Student: The target is a bacterial LuxR family transcriptional regulator: MVRLASERRRWLFLLEERVEAPDWRRLRDGGLTPREAEVLGWLAQGKTNAEIGTILGARPRTVGKHVERILAKLGVETRTAAAVRALERLPV

The starting nanobody is: QVQLVESGGGLVQAGGSLRLSCAASGISGIPQSMAWYRQDPGKQRALVARINLLGRTKYDDSVKGRFTISRDNAKNTVHLQMNSLKPEDTAVYYCNARMPFFGQEYWGQGTQVTVSS

Folding the sequences together gives this model.
């Protein structure tokens, strides 16, 4: 990472170029709780309940309960449909 | 660990074509977007083309009609077809992937494209 202080700062600047994207908090617009929106964000990335549990410090069964509530609130019947609903909110 | 590996760069005469490829490994999930950026000496990286998970694209004006970005979900790759190349297209081209909602962004190592007159 370090070569010269100025080169390191220059490299970090070049690597930090970002396009602003909707944060998972915007998923709350459908009446989801903060935790439900966070779970929806991760499942939309294709994470399993076990993986989400590891990320959030929760048991997979607890994540599964959140997913059930998300499906009900979004009016969809599948995890895939919930993921698609979330991903449709993203810009190009 | 996520790795993005570019290939297909090289030296080509003006008017020629190149096809850049980027293979992503270690990604668990669906990238929100994949993109190609270019970097000229002394400048910041600039977007060349982006494709989102639904297949919608965005191009820099200077490459519209000449470059085509595409995504091969079966091979977990993104491609840039570069036609009608000009000397001003000479740059290092970087593959980029962004995950939705949590700010994860990944970069490849870059591949040199050189277009001679």
């Amino acid at each position: 990472m370090v070569r010269l202080a100025s080169e390191r700062r220059r490299w970090l600047f070049l690597l930090e170029e970002r396009v602003e994207a909707p944060d998972w908090r915007r998923l709350r617009d459908g009446g989801l709780t903060p935790r439900e929106a966070e779970v929806l964000g991760w499942l939309a990335q294709g994470k399993t309940n076990a993986e989400i549990g590891t990320i959030l410090g929760a048991r997979p069964r607890t994540v599964g309960k959140h997913v059930e509530r998300i499906l009900a609130k979004l009016g969809v019947e599948t995890r895939t449909a919930a993921a698609v609903r979330a991903l449709e909110r993203l810009p190009v | 660990q996520v790795q993005l590996v570019e290939s297909g760069g090289g030296l080509v005469q003006a008017g020629g074509s190149l096809r850049l490829s980027c293979a992503a490994s270690g990604i668990s999930g669906i990238p929100q977007s994949m993109a190609w950026y270019r970097q000229d000496p002394g400048k910041q990286r600039a977007l060349v083309a982006r494709i989102n998970l639904l297949g919608r694209t965005k191009y820099d004006d200077s490459v519209k009609g000449r470059f085509t970005i595409s995504r091969d979900n079966a091979k977990n790759t993104v491609h840039l077809q570069m036609n009608s190349l000009k000397p001003e297209d000479t740059a290092v081209y970087y593959c980029n992937a962004r995950m939705p909602f949590f700010g994860q962004e990944y970069w490849g190592q870059g591949t040199q494209v050189t277009v001679s007159s």

Tutor: Every structure and binding effect discussed here is computed, not measured.

Student: What does S28N+R56F+R98Y do to the nanobody?

Tutor: R56 in CDR2 rests on the target's V92, while S28 in CDR1 grazes target Q45 and K47, and R98 in CDR3 grazes target R18. The mutant ranks far worse, with no reliable binding pose. Trading two charged arginines for aromatic rings may be responsible, but the substitutions cannot be separated.

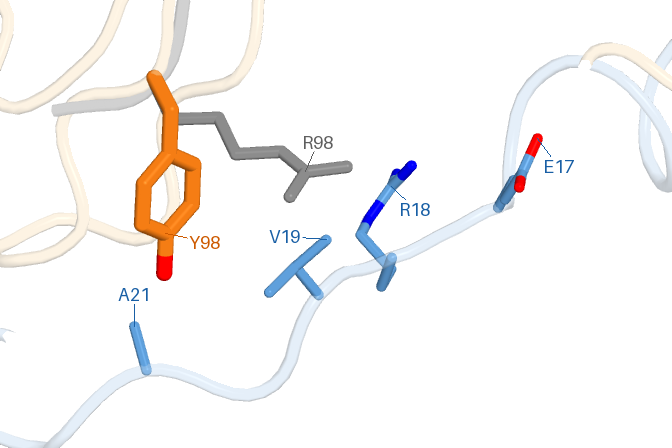
R98Y overlaid on the parent's pose near target R18 and V19, with the old side chain gray, the new one orange and target residues blue. The close-ups each come from a single predicted structure, whose polar contacts are dashed; the description keeps to bonds found in a majority of the models.

Student: What about L53G+F101M?

Tutor: L53 in CDR2 lies against target L87. F101 in CDR3 nestles among target D23, W24, L27, G41, A44, A86 and L90, and its backbone hydrogen-bonds to that of W24. By the model, binding becomes much less likely. Flexible methionine probably fills this largely hydrophobic pocket less well than a ring, and glycine removes a packing side chain altogether.

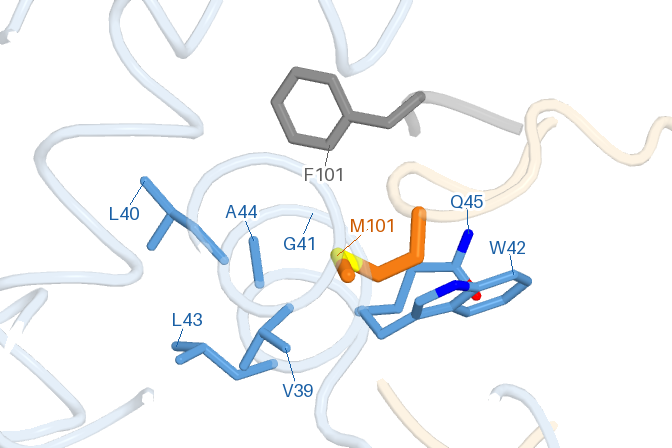
F101M on the parent's pose, near target G41, W42 and A44.

Student: And S28A+N52L?

Tutor: S28 brushes target Q45 and K47, and N52 in CDR2 sits against target V92. This pair ranks far worse and cannot be placed confidently. Those modest contacts do not explain so large a drop.

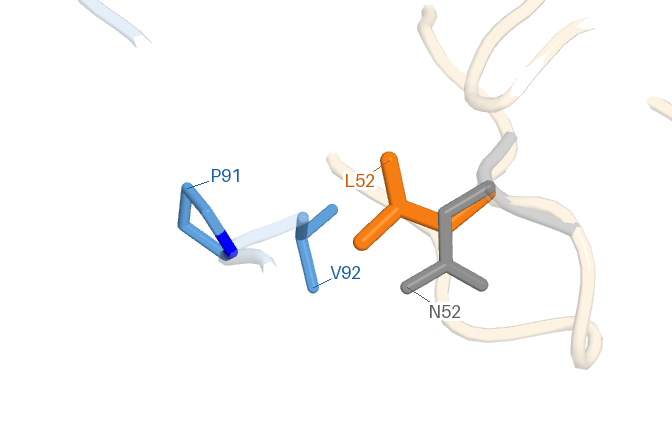
N52L on the parent's pose, beside target P91 and V92.

Student: How does R50I+F101V+F102L fare?

Tutor: R50 in CDR2 just reaches target V92, F101 fills its pocket, and F102 lies against target W24, E38, G41 and W42. The model finds the mutant far less likely to bind. Valine and leucine are still hydrophobic, which suggests that the rings' size and shape matter, though R50I may contribute.

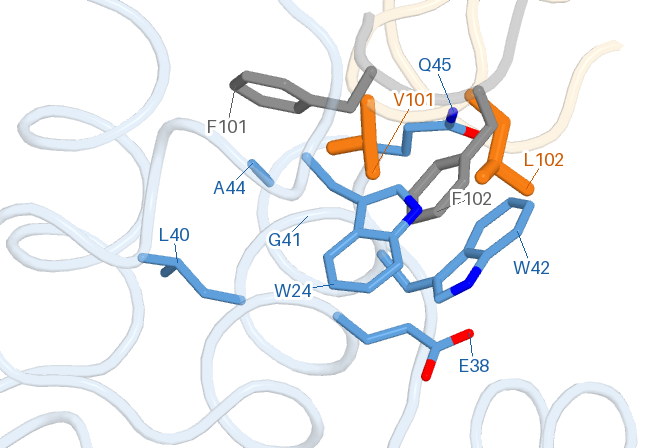
F101V+F102L on the parent's pose, with target W24, E38, G41 and W42.

Student: What happens with G29I+N52P+F101L?

Tutor: G29 in CDR1 skims target Q45, N52 meets target V92, and F101 occupies the pocket. The ranking is much worse. Leucine may underfill the pocket, while losing a glycine and adding a proline could distort CDR1 and CDR2.

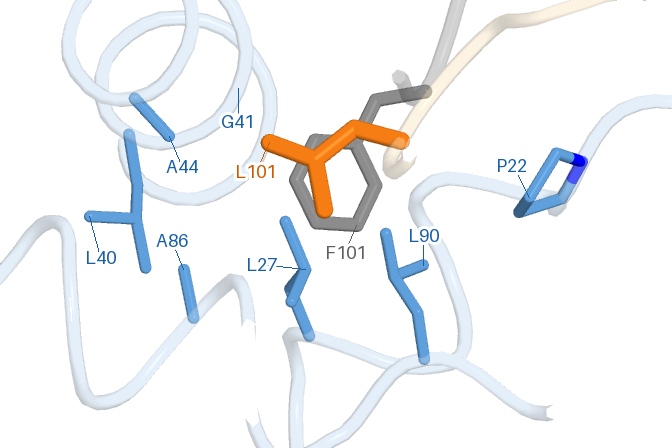
F101L among target L27, G41, A44, A86 and L90.

Student: And G29S+Q32W+E105Q?

Tutor: G29 lightly touches target Q45, Q32 in CDR1 leans on target L90, and E105 in CDR3 forms a salt bridge with target R18. This mutant also ranks far worse, without a dependable pose. Glutamine cannot keep the salt bridge, and bulky tryptophan might crowd the interface.

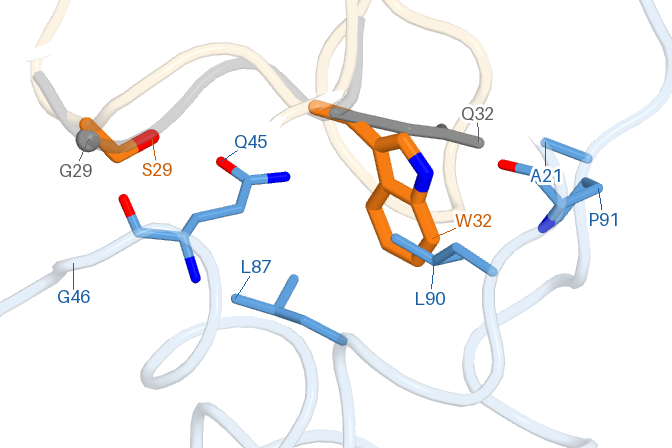
Q32W+G29S on the parent's pose, near target Q45, L87 and L90.

Student: What about Q32F+M99L+P100S?

Tutor: Q32 contacts target L90. In CDR3, M99 rests on target Q45, while P100 hydrogen-bonds to it through the backbone and fits against target Q45, L87 and L90. Predicted binding is much less likely. One possible cause is losing the proline, which may hold the loop in shape for the two rings that follow.

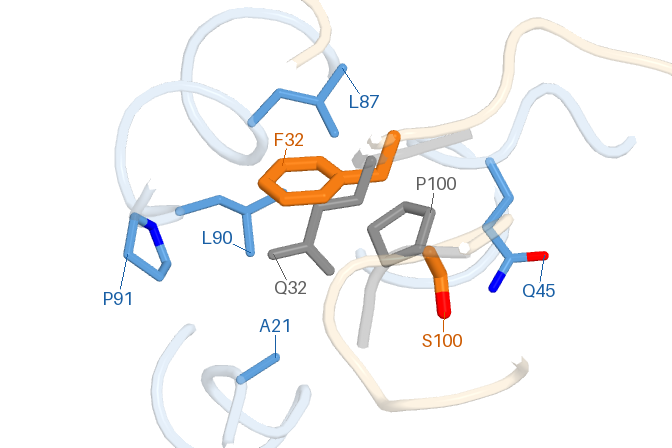
P100S+Q32F on the parent's pose, near target Q45, L87 and L90.

Student: How does Q32S+L53I+F102Y do?

Tutor: Q32 meets target L90, L53 meets target L87, and F102 lies against target W24, E38, G41 and W42. The mutant ranks better and becomes the parent. Y102 still packs against target W24, G41 and W42, and adds hydrogen bonds to W42 and the backbone of E38. I53 keeps the contact with target L87, while S32 hardly reaches target L90. Tyrosine's hydroxyl plausibly helps by finding polar partners without sacrificing the ring, though its effect is not isolated.

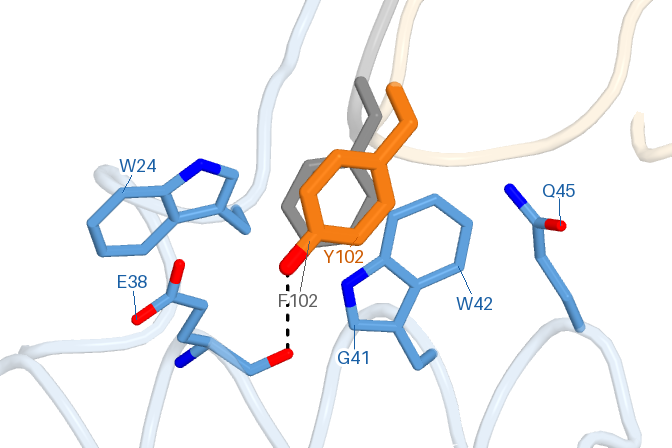
F102Y with target W24, E38, G41 and W42.

Student: What does P100V+Y102L do to this parent?

Tutor: P100 sits against target Q45 and L87, with its backbone bond to Q45, and Y102 bonds to target E38 and W42. The result ranks far worse. Leucine has neither ring nor hydroxyl, and valine lacks proline's backbone constraint, so either could unsettle CDR3.

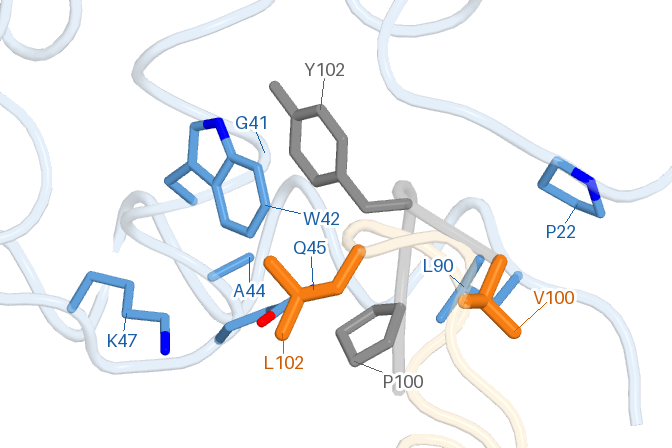
Y102L+P100V on the parent's pose, near target G41, W42 and Q45.

Student: And S28N+N52Q?

Tutor: Both make only glancing contacts, S28 with target Q45, K47 and E51, and N52 with target P91 and V92. By the model, the mutant is far less likely to bind. The contacts offer no clear reason, although changing these same two positions also hurts the starting design.

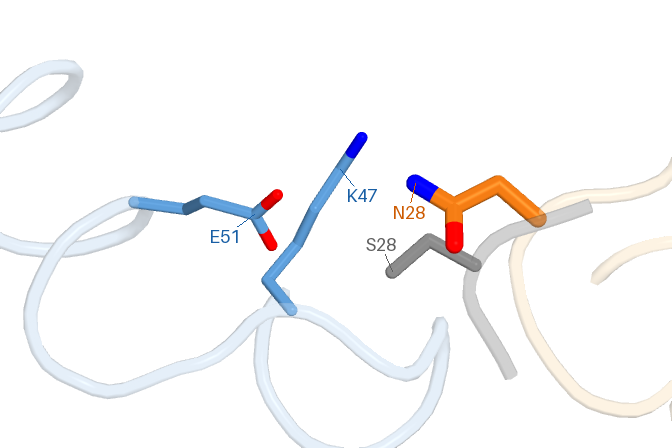
S28N beside target K47 and E51.

Student: What comes of I30N+T57I?

Tutor: I30 in CDR1 grazes target Q45, and T57 in CDR2 grazes target V92. This one ranks better, and both substitutions pass into the parent. N30 makes a backbone-to-backbone hydrogen bond with target Q45, while I57 still only brushes V92. Elsewhere, the nanobody's S28 gains a backbone hydrogen bond to target K47 and its L54 settles against target L87, but its E105 loses the salt bridge to target R18. Since the new bonds involve backbone, the benefit may come from a shift in how the loops sit.

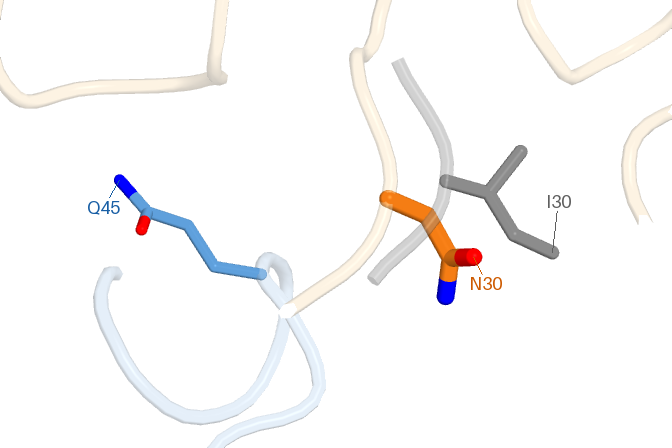
I30N beside target Q45.

Student: What about N30S+R50K+R56F?

Tutor: N30 has that bond to target Q45, and both arginines now press against target V92. The mutant ranks far worse, with no trustworthy pose. Serine could make the same backbone bond but may favor another loop shape, and lysine and phenylalanine may not reproduce the arginines' fit around the end of the target chain.

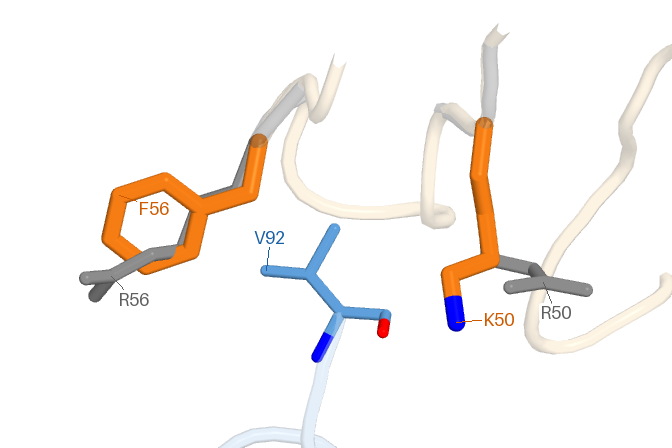
R56F+R50K on the parent's pose, beside target V92.

Student: How does L54D+Y102E fare?

Tutor: L54 in CDR2 lies against target L87 and E88, and Y102 packs and hydrogen-bonds around target W42. Binding is much less likely, according to the model. Both substitutions replace packing surface with negative charge, which target E88 and E38 may repel.

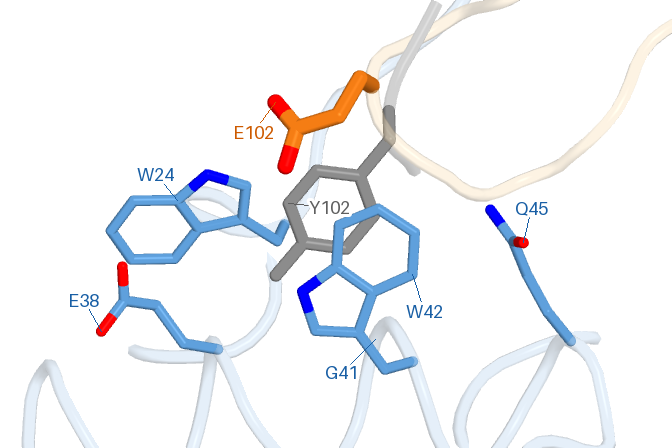
Y102E on the parent's pose, with target W24, E38 and W42.

Student: And G29R+R50E+L54F?

Tutor: G29 skims target Q45, R50 rests on target V92, and L54 meets target L87 and E88. The ranking is far worse than the parent's. Added bulk at nanobody positions 29 and 54, or the reversed charge at 50, could each be to blame.

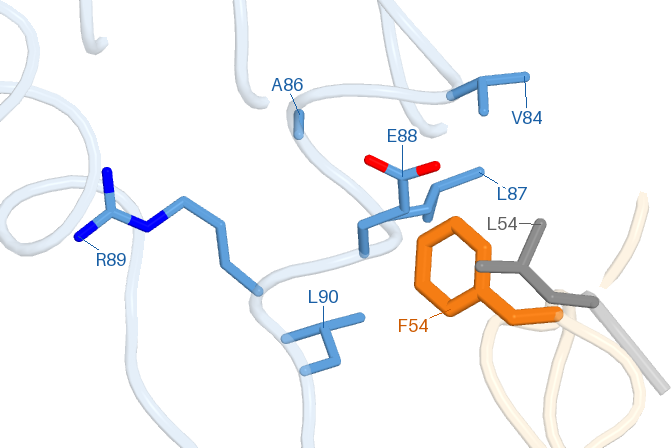
L54F on the parent's pose, near target V84, L87 and E88.

Student: What happens with N52H+I53Q+Y102N?

Tutor: N52 just reaches target P91 and V92, I53 sits on target L87, and Y102 covers target W24, G41 and W42. The model makes this mutant much less likely to bind. Asparagine can hydrogen-bond but is probably too short to replace tyrosine, and glutamine puts a polar group at a hydrophobic contact.

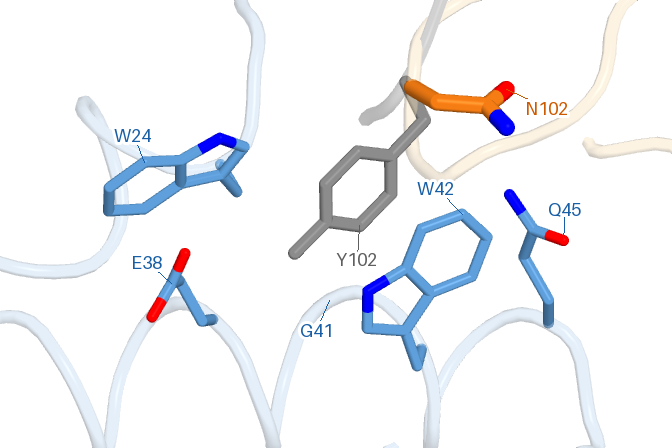
Y102N on the parent's pose, with target W24, E38 and W42.

Student: What about I57T+Y102F+Q104P?

Tutor: I57 brushes target V92, Y102 bonds to target E38 and W42, and Q104 in CDR3 hydrogen-bonds to target Q45. It ranks far worse. The hydroxyl and the amide that make those bonds are both gone. Because the starting design accommodates T57 and F102, proline's effect on CDR3 is a reasonable suspect, but an unproven one.

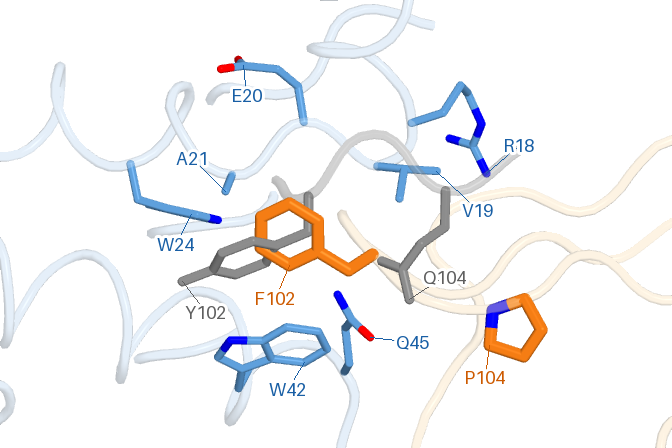
Y102F+Q104P with target W24, W42 and Q45.

Student: Which design is best overall?

Tutor: The one carrying I30N+Q32S+L53I+T57I+F102Y. It ranks far better than the start, and its interface is predicted with moderate confidence.

Its sequence is: QVQLVESGGGLVQAGGSLRLSCAASGISGNPSSMAWYRQDPGKQRALVARINILGRIKYDDSVKGRFTISRDNAKNTVHLQMNSLKPEDTAVYYCNARMPFYGQEYWGQGTQVTVSS

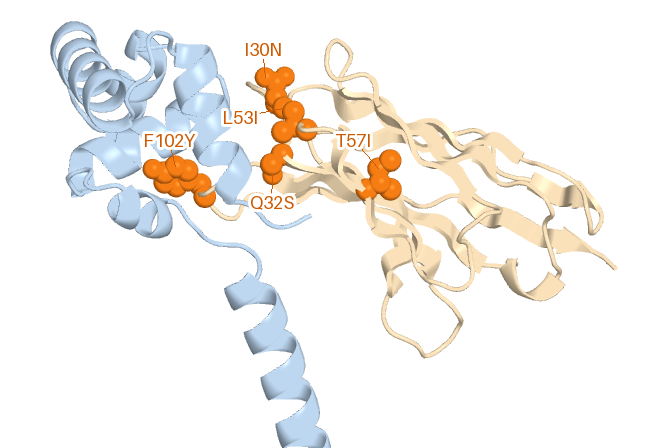
The whole complex, with the target pale blue, the nanobody pale orange and side chains that differ from the start as orange spheres.

Student: So what does this target want from a binder?

Tutor: The predictions favor two aromatic residues in CDR3: F101 in the pocket lined by target W24, L27, A44, A86 and L90, and Y102, whose ring packs while its hydroxyl can bond to target E38 and W42. They also favor hydrogen bonds to target Q45, from the nanobody's Q104 and the backbones of P100 and N30, with its small, polar S28 bonding to target K47. In CDR2, they favor aliphatic I53 and L54 against target L87, and the long side chains of R50 and R56 against target V92.

They disfavor mutants that remove either ring, replace P100, put proline at 104, or bring polar or acidic side chains to 53 and 54. Even mutants altering the nanobody's lightly engaged G29 or N52 rank far worse. Every mutant combines substitutions, so each preference for a single position remains an inference.